Designing an antibody Fv against a lettuce lipid transfer protein domain

An isoleucine on a helix, surrounded by a largely acidic surface, marked this site on a bifunctional inhibitor/plant lipid transfer protein/seed storage helical domain-containing protein from Lactuca. All structures and binding effects described here were computed, not measured.

Target: MNVPYVYGIAMILFGTLLLVKTQGGITSLYCDIEKLIPCLQYGDPAVRPPSRDSECCINIREQEPCLCMFWRDPEFQEEFDTPGALRVARFCRITLPNAAICG

Starting Fv: VH: QVQLVQSGSELKKPGASVKVSCKASGYNPRVQFYNWVRQAPGQGLEWMGWIVTGFDASTYAQGFTGRFVFSLDTSVSTAYLQISSLKAEDTAVYYCARIRRDDDSNSFLYRGLAVWGQGTTVTVSS VL: DIQMTQSPSTLSASVGDRVTITCRASQSVRKKVAWYQQKPGKAPKLLIYKASTLQSGVPSRFSGSGSGTEFTLTISSLQPDDFATYYCQQFYYFRATFGQGTKLEIK

Computed backbone of the complex, before any changes:
Amino acid sequence: MNVPYVYGIAMILFGTLLLVKTQGGITSLYCDIEKLIPCLQYGDPAVRPPSRDSECCINIREQEPCLCMFWRDPEFQEEFDTPGALRVARFCRITLPNAAICG
Amino acid sequence: QVQLVQSGSELKKPGASVKVSCKASGYNPRVQFYNWVRQAPGQGLEWMGWIVTGFDASTYAQGFTGRFVFSLDTSVSTAYLQISSLKAEDTAVYYCARIRRDDDSNSFLYRGLAVWGQGTTVTVSS
Amino acid sequence: DIQMTQSPSTLSASVGDRVTITCRASQSVRKKVAWYQQKPGKAPKLLIYKASTLQSGVPSRFSGSGSGTEFTLTISSLQPDDFATYYCQQFYYFRATFGQGTKLEIK
Repeated sequence: MNVPYVYGIAMILFGTLLLVKTQGGITSLYCDIEKLIPCLQYGDPAVRPPSRDSECCINIREQEPCLCMFWRDPEFQEEFDTPGALRVARFCRITLPNAAICG
Repeated sequence: QVQLVQSGSELKKPGASVKVSCKASGYNPRVQFYNWVRQAPGQGLEWMGWIVTGFDASTYAQGFTGRFVFSLDTSVSTAYLQISSLKAEDTAVYYCARIRRDDDSNSFLYRGLAVWGQGTTVTVSS
Repeated sequence: DIQMTQSPSTLSASVGDRVTITCRASQSVRKKVAWYQQKPGKAPKLLIYKASTLQSGVPSRFSGSGSGTEFTLTISSLQPDDFATYYCQQFYYFRATFGQGTKLEIK
């Protein structure tokens, strides 16, 4: 990733770990698409929406800086424009990636 | 390569129960999406629902929300379908199936059911 | 639930023919459609996913197309091995539905 990192004190200890808090350019060690798997269950309208403290909401908030990176992958891009994704975004209070935000 | 091996055929009387197993062999990723599919004699495929490693609840298709229960035992990489209060109309072949995840880091997304068990025939007769 | 309606129910054709099987969804499923082949006594085999993506190991004479509510499976030059029953499946909303099947028979 080409965006420069800004860090807190411990970031350089793990050139891969500490840079994660600075901004975009968060890469493979911090960004983990598998953290979003618990959110997939909410694609079923018969399943109740996620609570704020659900594993889905906790994980997607943690991964929110990474959503543009996931969105740029053609395999995942359309999953962010689904009724389930909109539902998760609403109840977990996160902003979904789209072309205006990530483009 | 991943294979799904199901338990053998079952002959049951009405009112009994049956538990079909589906064991994964080979590479078995931490998160697995097991689908159950029914096929009655001479009929088409019916999606019964799915169970996913780590989800709180299974998803059941309409018509399968009563006597049908999916479960997982991750310690032995085995999914189960239990059918209680068996009826003659439950006579069918039951398949487990899932997406393939061992070839692609993104394979947890739905890419069709690439891996199927051999099927388990359940026959319910008086 | 989203219904998937296949046509025709039965198709008679000869080796070398081009055949087309269609599947219609009761509402838009975007491109979340897969196609399967099943021979008697065997589990289904995945042919196509995401409406048009060919599964690894499937011959290139199979192709899929469509988006929204209308989908087709095409076999460009029918081979003896292709006589089987074909199913479409949608998985929009993470709840799947199969079509009723199309039996492809030798003429």

Binder residues carry H: (heavy chain) or L: (light chain), and target residues have no prefix. Numbering is sequential along each chain. Each mutant was made from, and compared with, the best design so far.

1. With H:F55→I + L:Y93→F, the modelled interface deteriorated sharply. In CDR-H2, H:F55 had covered I37, P38, L40 and Q41, while L:Y93 in CDR-L3 had rested on P83. The mutant could not be placed reliably, and neither substitution could be blamed alone.

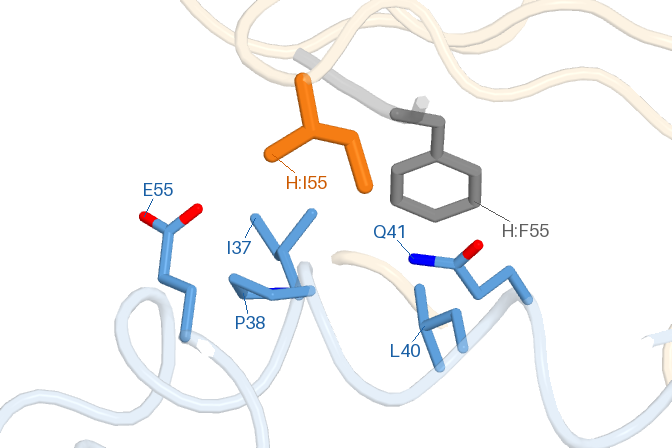
H:F55→I near I37, P38, L40 and Q41, with the old side chain gray, the new one orange and the target blue. Dashes in these pictures mark polar contacts in a single prediction; the discussion ignores those that don't recur across predictions.

2. L:Y92→V in CDR-L3 improved the modelled interface and was kept. Neither side chain touched the target steadily, so the effect was probably indirect. The pose shifted: H:W50 reached L40, H:V52 reached I37, H:V31 moved from I37 to E34, and H:F55 left L40 and Q41.

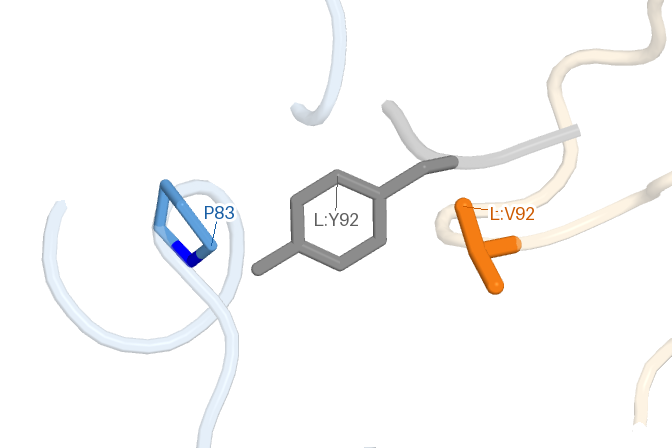
L:Y92→V, shown with P83.

3. H:F33→T + H:F55→R + H:D56→R + L:Y93→N was expected to hurt badly. H:F33 in CDR-H1 had packed against I37 and L40, H:F55 against the helix from E34 to P38, and L:Y93 against T82 and P83. H:D56 had formed a backbone hydrogen bond with E55. No credible pose remained, perhaps because polar side chains could not replace the aromatic rings.

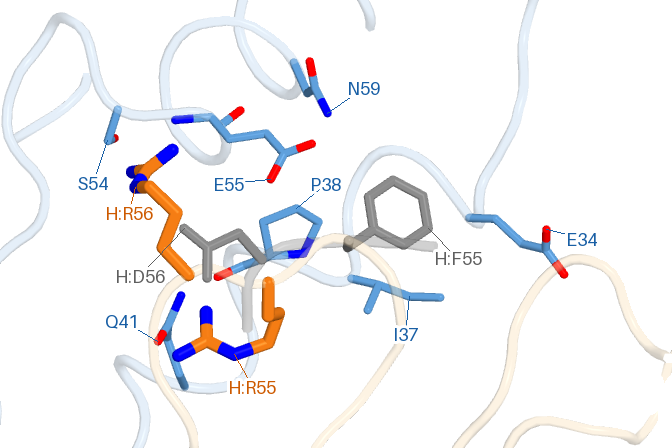
H:F55→R + H:D56→R overlaid on the earlier pose, near E34, I37, P38 and E55.

4. After H:R111→L in CDR-H3, the modelled interface deteriorated greatly. Neither residue made a steady contact, so local chemistry offered no clear explanation. The pose moved, undoing the packing that H:V31, H:W50 and H:V52 had gained in mutant 2.

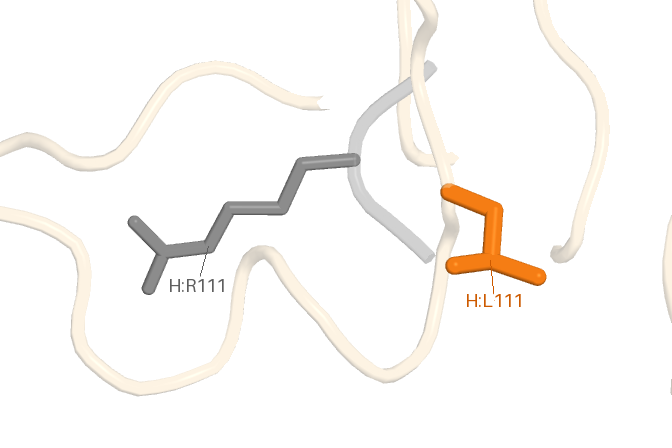
H:R111→L, with the old binder laid onto the new pose and no target residue close enough to draw.

5. H:F55→Y + H:D103→P + H:D104→S + H:L109→S was expected to help, and became the best design so far. H:Y55 preserved the ring's packing and added a hydrogen bond to the E34 backbone. In CDR-H3, positions 103 and 104 stayed clear of the target, while H:S109 only brushed E75 and F76, where leucine had packed. Elsewhere, H:S107 made a backbone hydrogen bond with E34, H:F108 reached L36 and L:R30 formed a salt bridge with D81, although L:Y93 left P83. The new hydroxyl and the reduced negative charge were both plausible contributors, but neither was tested alone.

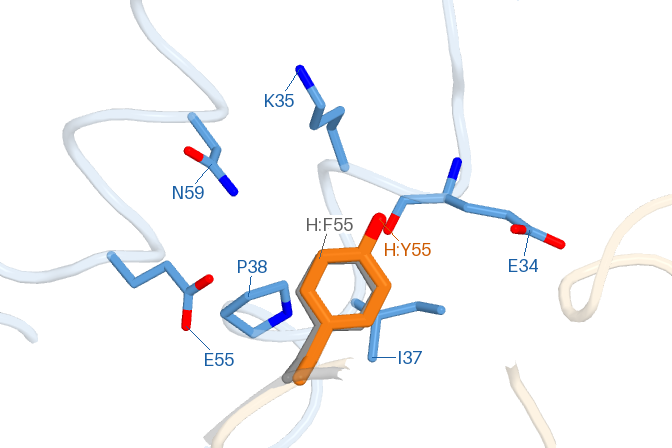
H:F55→Y beside E34, K35, I37 and P38.

6. The modelled interface deteriorated severely with H:Y55→L + H:D56→E + H:S58→D + H:F108→L, leaving no dependable pose. H:F108 had spanned a mostly hydrophobic patch of I33, E34, L36, I37, L40 and F76, whereas H:D56 and H:S58 in CDR-H2 had only grazed the target. Losing the rings at 55 and 108, or adding negative charge, may have been responsible.

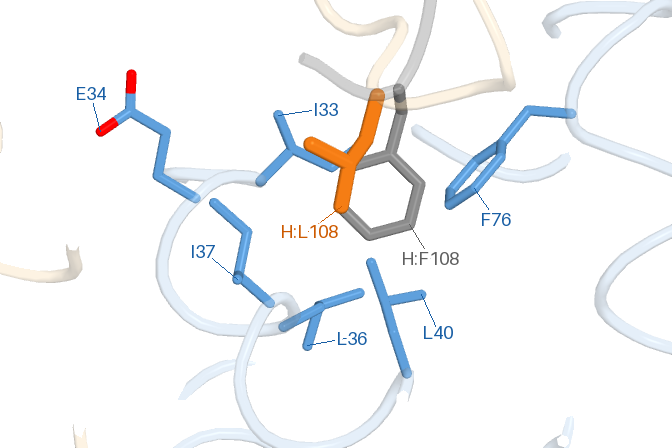
H:F108→L among I33, L36, I37, L40 and F76.

7. H:F33→V + H:D56→S was also expected to hurt greatly, and its binding mode was unresolved. H:D56 had only skimmed Q41 and E55, so the likelier cause was valine being too short to cover I37 and L40 as H:F33 had.

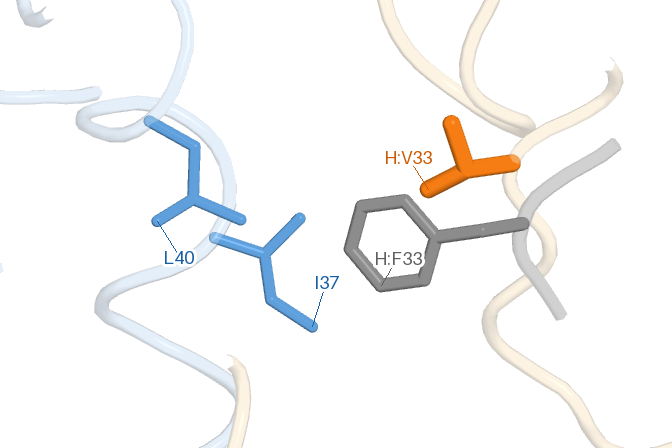
H:F33→V next to I37 and L40.

8. H:V31→L + H:T59→R + H:Y110→R + L:R30→Q made the modelled interface deteriorate steeply. L:R30 in CDR-L1 had packed on E78 and paired with D81, a salt bridge that glutamine cannot form. The heavy-chain positions, one in each CDR, had made little or no contact. Without a trustworthy pose, the cause stayed unclear.

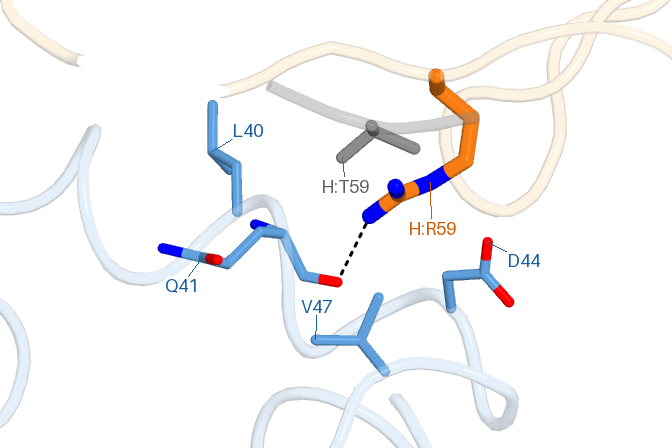
H:T59→R near L40, Q41 and D44.

9. With H:R111→L + L:R30→Y, the modelled interface improved, and both substitutions were carried forward. L:Y30 still packed on E78 and exchanged the D81 salt bridge for a hydrogen bond to that residue's backbone. H:L111 just grazed E75. H:R30 gained a salt bridge with E34 and L:K32 packed on E79, while H:S107 lost its bond and H:F108 left L36 and L40. H:R111→L had fared badly in mutant 4, so its effect appeared to depend on the surrounding sequence.

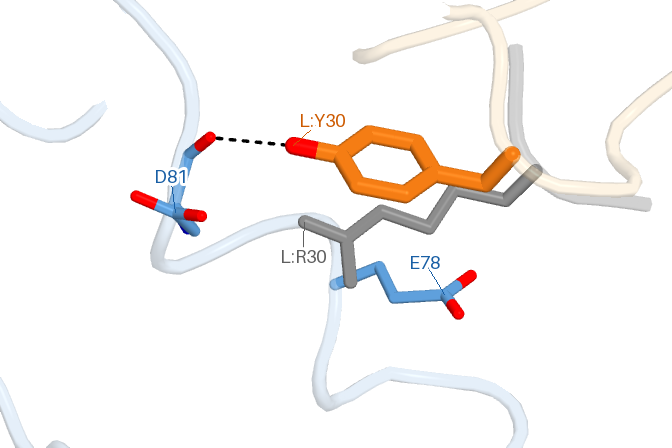
L:R30→Y beside E78 and D81.

10. On its own, H:Y55→R was expected to hurt substantially. Tyrosine had lain against E34, I37 and P38 and hydrogen-bonded to the E34 backbone, but the arginine mutant found no convincing pose. A flat ring apparently suited this helix face better than a flexible cation, despite the nearby acids.

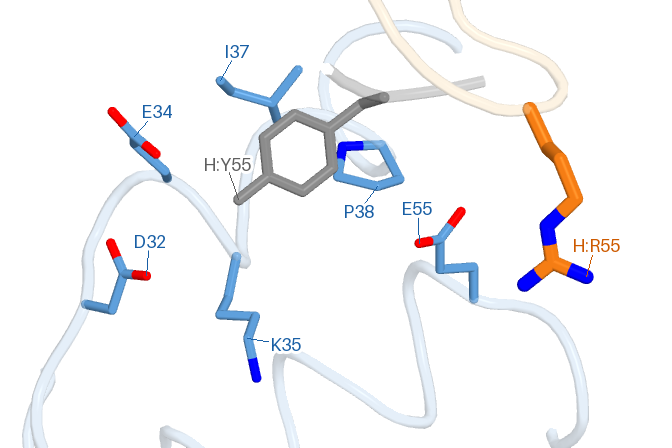
H:Y55→R overlaid on the earlier pose, near D32, E34, I37 and P38.

11. H:W50→F in CDR-H2 caused the modelled interface to deteriorate markedly, with no reliable placement. Tryptophan had packed on L40. The smaller ring may have fallen short of it, or supported the neighbouring loops less well.

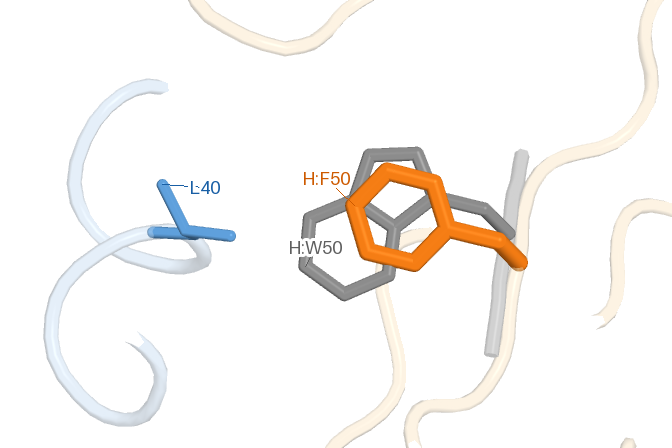
H:W50→F facing L40.

12. L:Y93→F left the modelled interface essentially unchanged, and tyrosine was retained. L:Y93 had by then settled against L40, G43, T82, G84 and A85, with a hydrogen bond to the C39 backbone and a main-chain bond with E79. Phenylalanine lost the C39 bond and the T82 contact, but kept the rest and packed on C39. The hydroxyl therefore seemed dispensable.

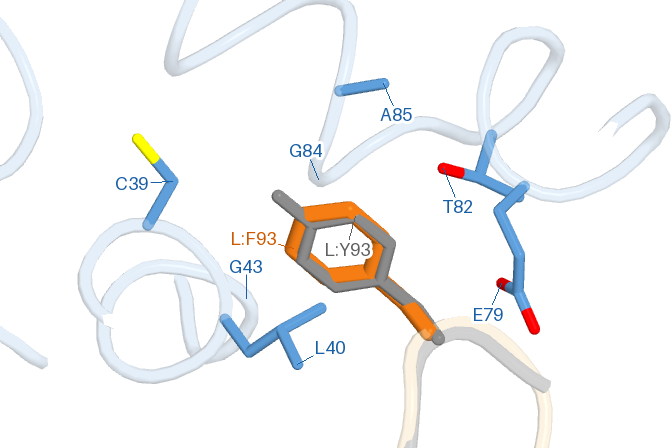
L:Y93→F among C39, L40, G43, G84 and A85.

13. H:F33→Y + H:T59→V + L:F91→Y + L:Y93→N was expected to hurt considerably, and yielded no secure pose. H:T59 had only brushed Q41, as L:F91 in CDR-L3 had E79. Removing the ring at L:Y93, or bringing a hydroxyl to the nonpolar contact of H:F33 with I37 and L40, could each have contributed.

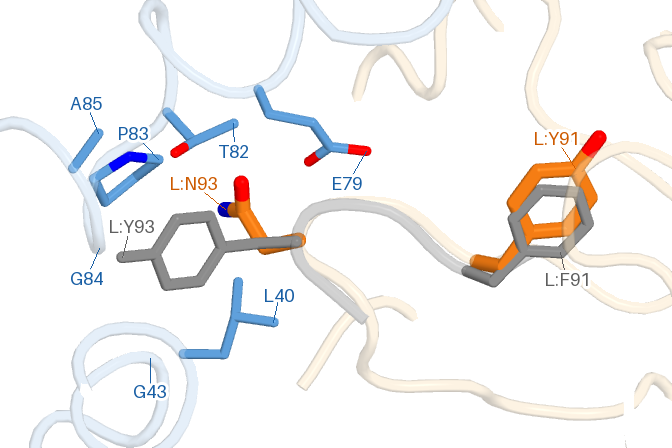
L:Y93→N + L:F91→Y overlaid on the earlier pose, near L40, G43, E79 and T82.

14. Under L:Y93→R, the modelled interface deteriorated heavily. Arginine kept the E79 main-chain bond and touched T82, but lost C39, L40, G43, G84 and A85. H:A57 and H:S58 also released Q41, and L:Y30 lost its D81 bond. A new salt bridge from H:R101 to E34 did not compensate. Together with mutant 12, this suggested that the ring's packing was what mattered.

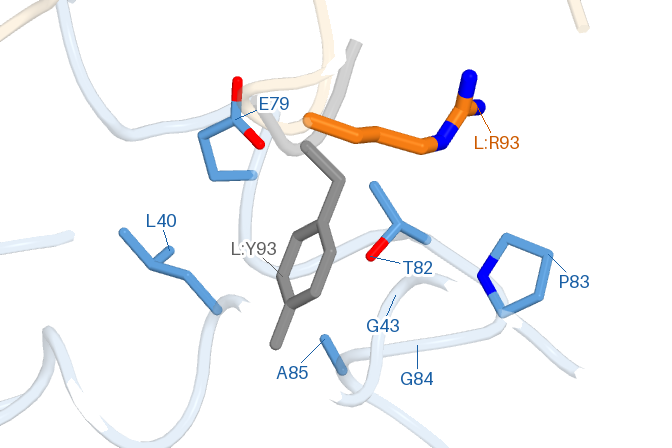
L:Y93→R near L40, E79, T82 and G84.

15. A large deterioration of the modelled interface followed H:R30→K + H:Y55→M + H:F108→I + L:Y30→Q. Lysine could in principle have kept the CDR-H1 salt bridge with E34, but the other substitutions removed rings from I37, F76 and E78, among other partners. The pose was uncertain, and the effects could not be separated.

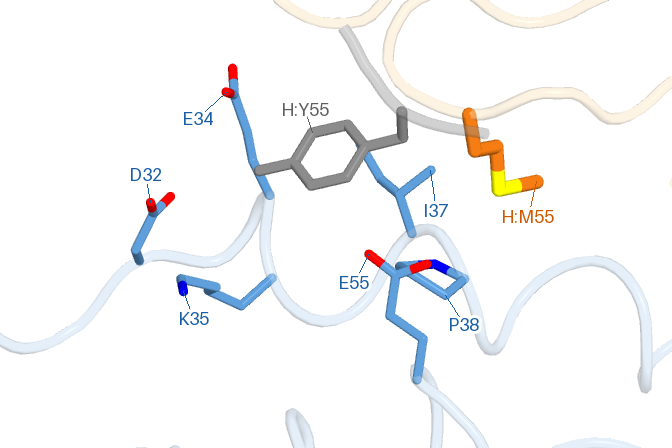
H:Y55→M beside E34, I37 and P38.

16. H:S58→F + L:Y30→I + L:K32→G + L:R95→Y was expected to hurt severely. H:S58 had made a backbone hydrogen bond with Q41, and L:Y30 had bonded to the D81 backbone. L:K32 in CDR-L1 and L:R95 in CDR-L3 had formed salt bridges with E79 and D44, respectively. No believable pose emerged, possibly because those charge pairs were gone.

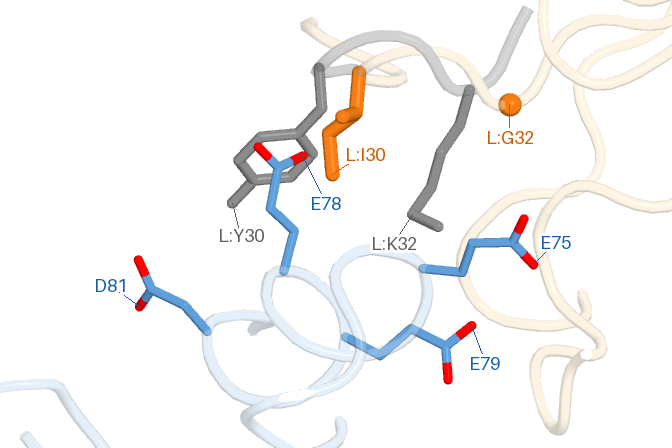
L:Y30→I + L:K32→G near E78, E79 and D81.

Mutant 9 was the best design overall, with a confidently modelled interface predicted to be far better than the starting one. It carried H:F55→Y + H:D103→P + H:D104→S + H:L109→S + H:R111→L + L:R30→Y + L:Y92→V.

Final Fv: VH: QVQLVQSGSELKKPGASVKVSCKASGYNPRVQFYNWVRQAPGQGLEWMGWIVTGYDASTYAQGFTGRFVFSLDTSVSTAYLQISSLKAEDTAVYYCARIRRDPSSNSFSYLGLAVWGQGTTVTVSS VL: DIQMTQSPSTLSASVGDRVTITCRASQSVYKKVAWYQQKPGKAPKLLIYKASTLQSGVPSRFSGSGSGTEFTLTISSLQPDDFATYYCQQFVYFRATFGQGTKLEIK

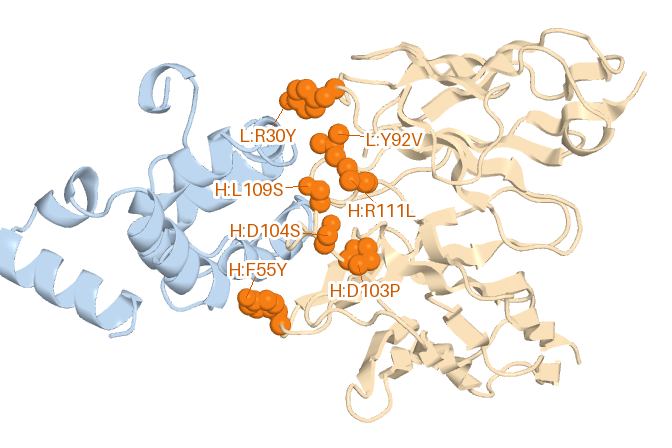
The final complex, with the target pale blue, the binder pale orange and side chains differing from the start as orange spheres.

For this target, the predictions favored aromatic cover over the hydrophobic patch around I37, L40 and F76. Single substitutions supported tyrosine at H:55 against I37 and P38, tryptophan at H:50 against L40, and tyrosine or phenylalanine at L:93 against G43, G84 and A85. H:F33, H:F108 and L:Y30 also appeared worth keeping, although they were only changed in combination.

Around that patch, the favored model paired H:R30 with E34, L:K32 with E79 and L:R95 with D44, and hydrogen-bonded the small H:S109 to E75. The predictions argued against shrinking the central rings or exchanging them for arginine, however acidic the surroundings. They also favored testing positions with little contact, such as L:92 and H:111, in each new background, since these could move the whole pose.